Antibody Fv design against a putative phage protein from Lauvirus lau218

Target sequence: MKTQKTTIQKGILKIIKQVKNSTNGNPRFIIQIGDNKPMITKADVMGYEINNKSGRNVEVETRVLYGKVMATDWA

Starting Fv: VH: QVQLQQPGTELVKPGASVKLSCKASGYTSTNAYMHWVKQRPGQGLEWIGHIYIGNGNANYNEKFKRMATLTVDKSSSTAYMQLSSLTSEDSAVYYCARAEDLDESDMDYWGQGTSVTVSS VL: EIQMTQTTSSLSASLGDRVTISCRASQDTGTPVNWYQQKPDGTVKLLIYYDFLLMSGVPSRFSGSGSGTDYSLTISNLEQEDIATYFCQQSYRGRATFGGGTKLEIK

Here is the predicted structure of the unmutated complex.
């Protein structure tokens, strides 16, 4: 079991930029939720939904993976 | 948390070879790269190469290709760098640094370095 | 091959200052720039990845910026623990390149 805790961020989703896809081809983004620090998305299904939710109020699960704060799922 | 253990010092004679180890412990996976980095006294960081832990494929800086050989032993979670035909110019601290497969060049965990001294 | 240039090798500042460390790539590859901190005891940590994203646990007084060939690391409200050498790094076609480093000292 991983020791990192899941944290929820709530707020307006802003797409800062799309970055290089993962090695499996999943889209990745640098995003900001409300006034929280920007973060990168984990390379999974969440990347396919980001554009549909841009500008909307969302709830995002975050985790620390590999020393990086990542968006891992919708809450 | 990942930790990388390196021996503190190695004393070698000119013309000899040395095999440096880097043992990973804590939460680790084979979907990762191990990088090796040289730093001479008072100088900056110089990338030597990396090896993908899962399959042992290595990629080298051309400057080091003739003297450095990277290997990995997955069963012991240990990466190795062999340096051959050493000269005084090879006296330096050698770091290992780990990057996860997803972000292959983001060296997020570093060993403490091995100080190699080449002297007669 | 990419070369990363940090023209300032040494920089002195006072506690509480804002300092900016510059890094220039020899060409625009579109790949991200990372920043590393090396403490005087030799300990190295990744501080910033993808030009401006902070690693977990890095204080918000650190920030990264830049695009194309010109990148910088800014430290606001300088603290004693920030004494270190700072290196930029970029990878292109499977090969990593570090800048020459900028040593930060407190007056």
């Amino acid at each position: 079991m991983k020791t990192q805790k899941t944290t929820i961020q709530k707020g307006i989703l802003k797409i800062i930029k799309q970055v290089k896809n993962s090695t499996n081809g999943n889209p990745r983004f640098i995003i900001q939720i409300g006034d929280n620090k920007p973060m990168i998305t984990k390379a999974d299904v969440m990347g396919y939904e980001i554009n549909n939710k841009s500008g909307r109020n969302v709830e995002v699960e975050t985790r620390v993976l590999y020393g990086k704060v990542m968006a891992t799922d919708w809450a | 948390q990942v930790q990388l253990q390196q021996p503190g010092t190695e004393l070698v004679k000119p013309g000899a070879s040395v095999k440096l180890s880097c043992k990973a412990s804590g939460y680790t996976s084979t979907n990762a790269y191990m990088h090796w980095v040289k730093q001479r006294p008072g100088q900056g960081l110089e990338w030597i190469g990396h090896i993908y832990i899962g399959n042992g494929n290595a990629n080298y800086n051309e400057k080091f290709k003739r003297m450095a050989t990277l290997t990995v032993d997955k069963s012991s979670s240990t990466a190795y760098m062999q340096l051959s035909s050493l000269t005084s110019e090879d006296s330096a601290v050698y770091y290992c640094a780990r990057a996860e497969d997803l972000d292959e060049s983001d060296m997020d965990y570093w060993g403490q370095g091995t100080s190699v001294t080449v002297s007669s | 091959e990419i070369q990363m240039t940090q023209t300032t090798s040494s920089l002195s500042a006072s506690l509480g200052d804002r300092v900016t460390i510059s890094c220039r790539a020899s060409q625009d590859t579109g790949t991200p720039v990372n920043w590393y901190q090396q403490k005087p005891d030799g300990t190295v940590k990744l501080l910033i990845y993808y030009d401006f994203l902070l690693m977990s646990g890095v204080p918000s007084r650190f920030s990264g910026s830049g695009s194309g060939t010109d990148y910088s690391l800014t430290i606001s409200n300088l603290e004693q623990e920030d004494i270190a050498t700072y290196f930029c790094q970029q990878s292109y076609r499977g090969r990593a390149t570090f800048g020459g480093g900028t040593k930060l000292e407190i007056k």

The starting Fv rests its CDR-L2 region on the target's hydrophobic V19, I30, P38 and I40, while acidic CDR-H3 reaches R28, Y66 and K68. Antibody positions carry H: or L: for heavy or light chain and are numbered sequentially along each; unprefixed residues belong to the target. All structures and binding effects here are computed, not observed.

1. L to Y at position H:102 (CDR-H3), with L to P at position L:53 (CDR-L2), ranks worse than the starting design, which remains the current lead. H:L102 lies against S22 and R28, and L:L53 against I30 and P38. The candidate cannot be placed reliably. Proline may distort CDR-L2, but the mutations are not separated.

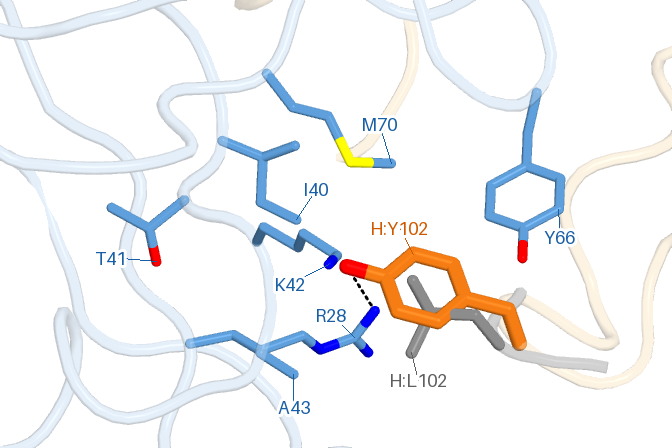
L to Y at position H:102 near target R28, A43 and Y66, with the old side chain gray, the new one orange and target residues blue. Each close-up shows one of several predicted models, with close polar atoms joined by dashes; the text follows the consensus of the predictions, so the two can differ.

2. D to F at position H:108 (CDR-H3) ranks better and becomes the current lead. The aspartate only grazes Y66, whereas phenylalanine settles against Y66 and G67. An aromatic ring plausibly covers this surface better than a small charged group.

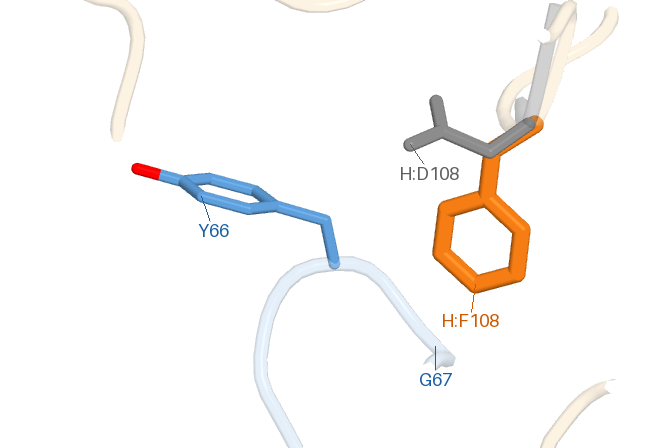
D to F at position H:108, beside target Y66 and G67.

3. Three mutations come together: D to Q at position H:106, F to N at position H:108 and F to I at position L:52. The modelled interface deteriorates. H:Q106 offers K68 a hydrogen bond in place of a salt bridge, H:N108 swaps ring packing for a hydrogen bond to the Y66 backbone, and L:I52 keeps I16 and P38 but misses I30. H:D101 also takes over the R28 and K68 salt bridges from H:D103. Any of these could contribute.

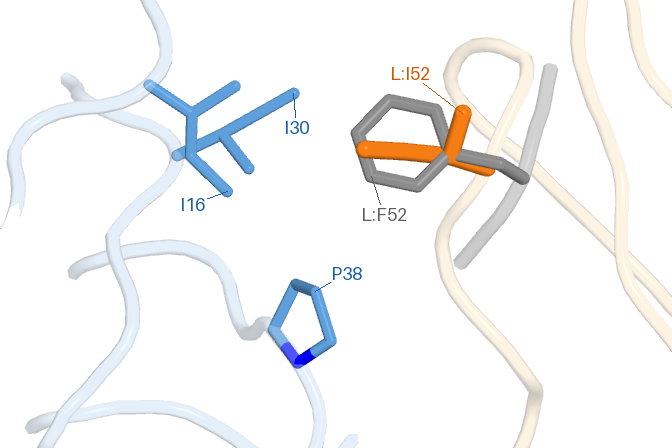
F to I at position L:52, with target I16, I30 and P38.

4. With F to L at position L:52 and L to M at position L:53, the candidate is far less likely to bind, by the model. Methionine retains I30 and P38 and adds M39, but leucine loses the phenylalanine's hold on I16, I30 and P38. The missing ring is the likelier cause, since smaller aliphatic residues seem unable to span this patch.

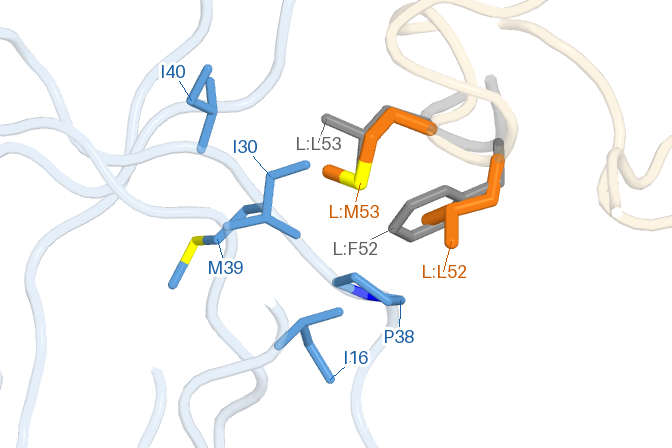
F to L at position L:52 and L to M at position L:53, with target I16, I30, P38 and M39.

5. Combining L to Y at position H:102 with F to N at position H:108 leaves the ranking about level, and the current lead stays. H:102 moves its contact from S22 to R28. H:N108 again hydrogen-bonds to the Y66 backbone, while H:Y109 comes to lie against Y66, perhaps compensating for the lost ring.

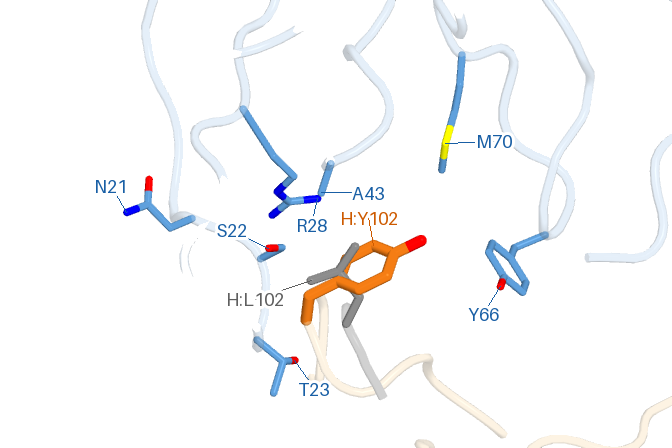
L to Y at position H:102, near target S22, T23 and R28.

6. The candidate carries A to T at position H:58 (CDR-H2) and L to E at position H:102. The modelled interface improves, making this the current lead. H:E102 keeps the S22 contact and adds a salt bridge to R28, which also gains a hydrogen bond from L:Y50. H:58 makes no lasting contact either way, so an acid suiting this polar, basic region is the probable explanation, though it is not tested alone.

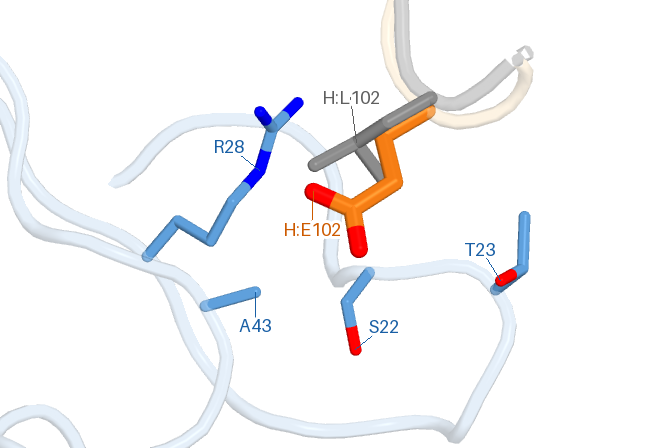
L to E at position H:102, with target S22, T23 and R28.

7. A to G at position H:32 (CDR-H1) accompanies R to N at position L:93 and G to N at position L:94 (both CDR-L3). The candidate ranks better and replaces the current lead. None of these positions engages the target steadily, before or after, so their own contacts do not explain the gain. Elsewhere, H:E104 forms a salt bridge with K20 and H:F108 leaves G67, suggesting an indirect adjustment of CDR-H3.

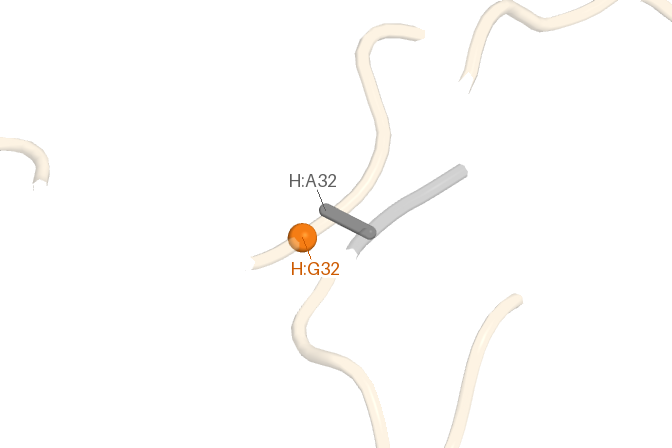
A to G at position H:32, with no target residue near enough to draw.

8. E to Y at position H:102, paired with D to K at position L:51 (CDR-L2), ranks far worse. In the current lead, H:E102 nestles against S22 and T23, hydrogen-bonding to T23 and, through its own backbone, to K20. Tyrosine gives up those bonds and lies against S22 and R28, with a backbone hydrogen bond to R28. L:K51 loses a faint K17 contact and may be repelled by that lysine, while L:Y50 slips from I40 toward K17. Either mutation could be responsible.

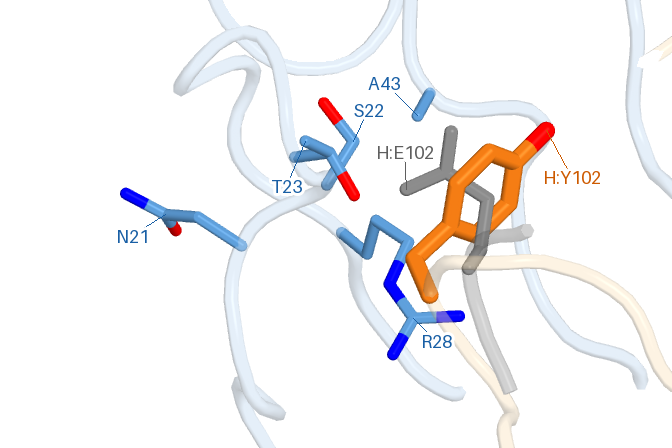
E to Y at position H:102, with target S22, T23 and R28.

9. After E to V at position H:100 (CDR-H3), the design is less likely to bind, by the model. Both side chains touch Y66, but H:E102 loses its S22 contact and its hydrogen bond to the T23 backbone. The glutamate may help shape the loop in a way that branched valine cannot.

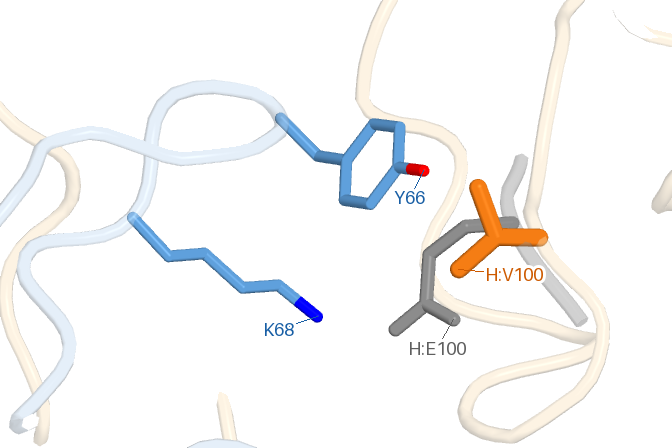
E to V at position H:100, near target Y66 and K68.

10. The mutations are D to Y at position H:106 and Y to I at position L:49, a framework residue adjoining CDR-L2. The modelled interface deteriorates sharply. H:Y106 reduces the K68 salt bridge to a hydrogen bond, and L:I49 touches K68 but no longer I40. H:D103 also releases K68, L:F52 leaves P38 and L:S56 leaves V64, although H:F108 regains G67. Disturbing the pocket around K68 appears to loosen both chains' grip.

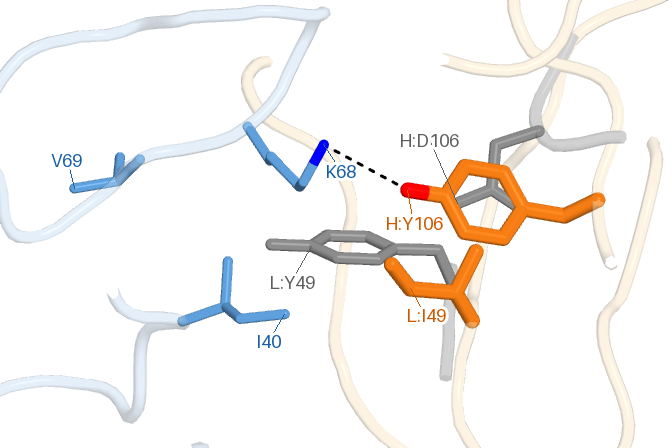
Y to I at position L:49 and D to Y at position H:106, with target I40, K68 and V69.

11. S to D at position L:56 (CDR-L2) ranks about the same and is not carried forward. Aspartate keeps the V64 contact and the backbone-to-backbone hydrogen bond with G67, and also reaches V69. A main-chain bond needs no particular side chain, which may explain the tolerance.

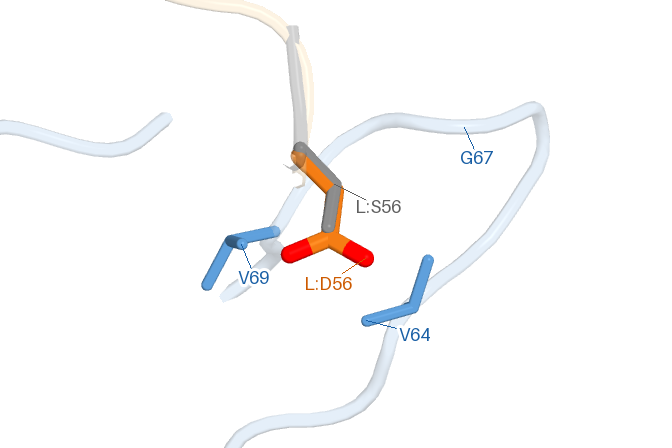
S to D at position L:56, with target V64, G67 and V69.

12. F to Y at position H:108, Y to E at position L:49 and Y to L at position L:50 together rank far worse. In the current lead, H:F108 covers Y66, L:Y49 spans I40 and K68, and L:Y50 meets V19, I30 and I40. No dependable binding geometry emerges for the candidate. Removing neighbouring tyrosines from the hydrophobic patch is a plausible cause.

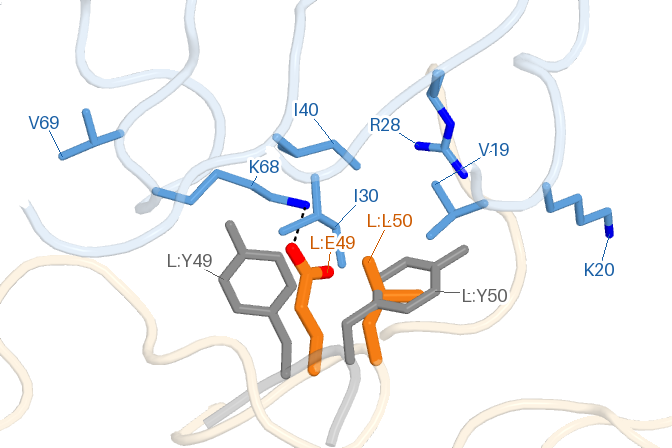
Y to E at position L:49 and Y to L at position L:50, with target V19, I30, I40 and K68.

13. Y to M at position L:49, alone, makes binding far less likely, by the model. Methionine misses I40 and only brushes K68. CDR-H3 rearranges too: H:D101 picks up Y66 and K68, H:D103 trades R28 for S22, and H:E102 loses S22 and the T23 backbone. The rigid tyrosine ring apparently provides support that a flexible hydrophobic chain cannot.

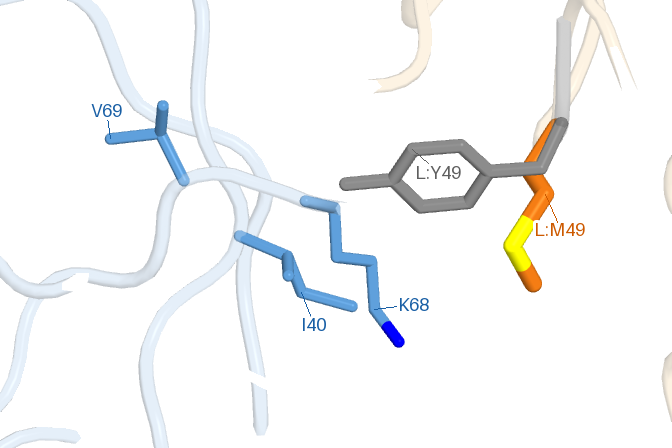
Y to M at position L:49, with target I40, K68 and V69.

14. With D to E at position H:103 (CDR-H3) and M to N at position L:55 (CDR-L2), the modelled interface deteriorates greatly. H:D103 forms salt bridges with R28 and K68, and L:M55 lies along G67 and K68; the candidate's placement is too uncertain to read. The longer acid may misalign, or asparagine may forfeit nonpolar packing.

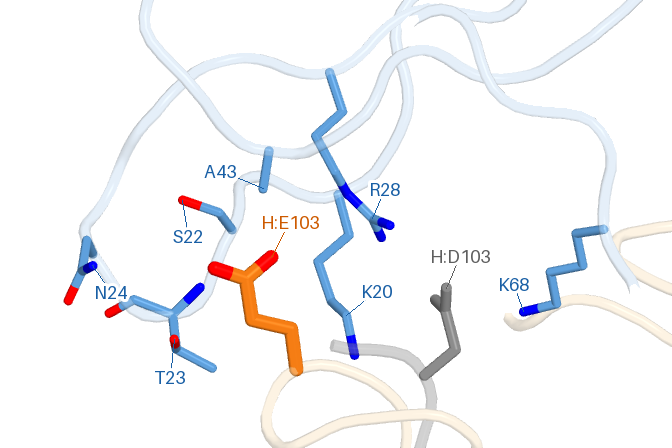
D to E at position H:103, with the candidate laid onto the earlier design's pose near target R28 and K68.

15. E to M at position H:100, E to T at position H:102 and Y to Q at position L:49 give a candidate that ranks far worse. The Fv shifts on the target. H:M100 touches G67 as well as Y66, but H:T102 disengages, and L:Q49 hydrogen-bonds to K68 while abandoning I40. H:D103 loses its salt bridges and H:E104 switches from K20 to R28. The result fits the earlier loss at L:49, without isolating it.

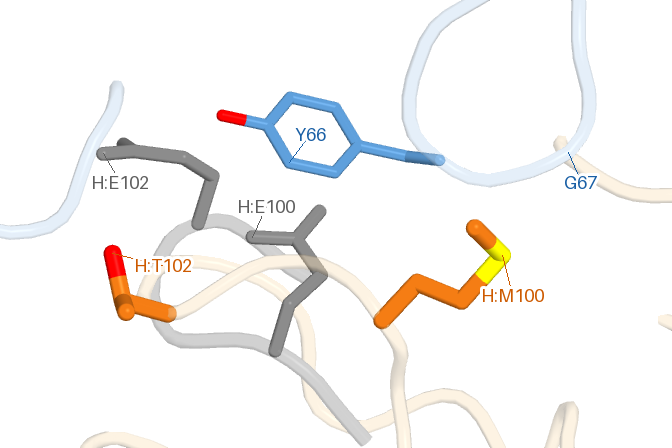
E to M at position H:100 and E to T at position H:102, with the old binder laid onto the new pose near target Y66 and G67.

Candidate 7 is the best overall, ranking far better than the start, with a confidently predicted interface. It carries H:G32, H:T58, H:E102, H:F108, L:N93 and L:N94.

Final Fv: VH: QVQLQQPGTELVKPGASVKLSCKASGYTSTNGYMHWVKQRPGQGLEWIGHIYIGNGNTNYNEKFKRMATLTVDKSSSTAYMQLSSLTSEDSAVYYCARAEDEDESDMFYWGQGTSVTVSS VL: EIQMTQTTSSLSASLGDRVTISCRASQDTGTPVNWYQQKPDGTVKLLIYYDFLLMSGVPSRFSGSGSGTDYSLTISNLEQEDIATYFCQQSYNNRATFGGGTKLEIK

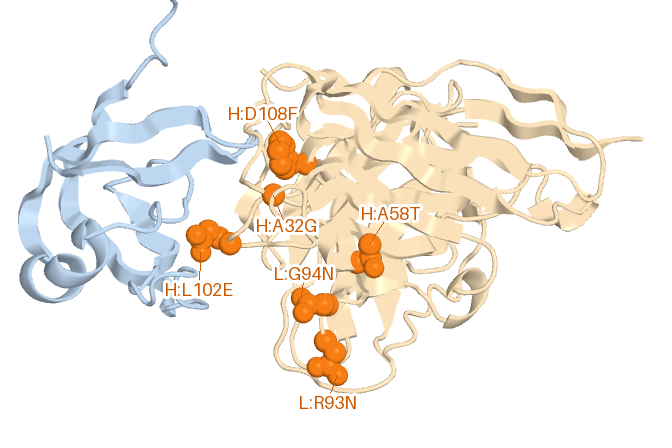
The final complex, with the target pale blue, the binder pale orange and side chains that differ from the start as orange spheres.

The predictions favor aromatic and nonpolar side chains on the target's hydrophobic patch. The clearest case is L:Y49 across I40 and K68, supported by L:Y50, L:F52 and L:L53 over I16, V19, I30 and P38. At the edge, they favor phenylalanine over aspartate at H:108 against Y66, with H:E100 retained. L:M55 lies beside K68, and L:56 accepts serine or aspartate while its backbone pairs with G67.

For the basic and polar residues, the predictions favor an acidic CDR-H3: H:E102 at S22 and T23, H:D103 between R28 and K68, H:E104 at K20 and H:D106 at K68. They argue against removing the ring at L:49 or placing valine at H:100. Less directly, because these mutations only appear in combinations, they also discourage shrinking L:F52 or neutralizing H:D106.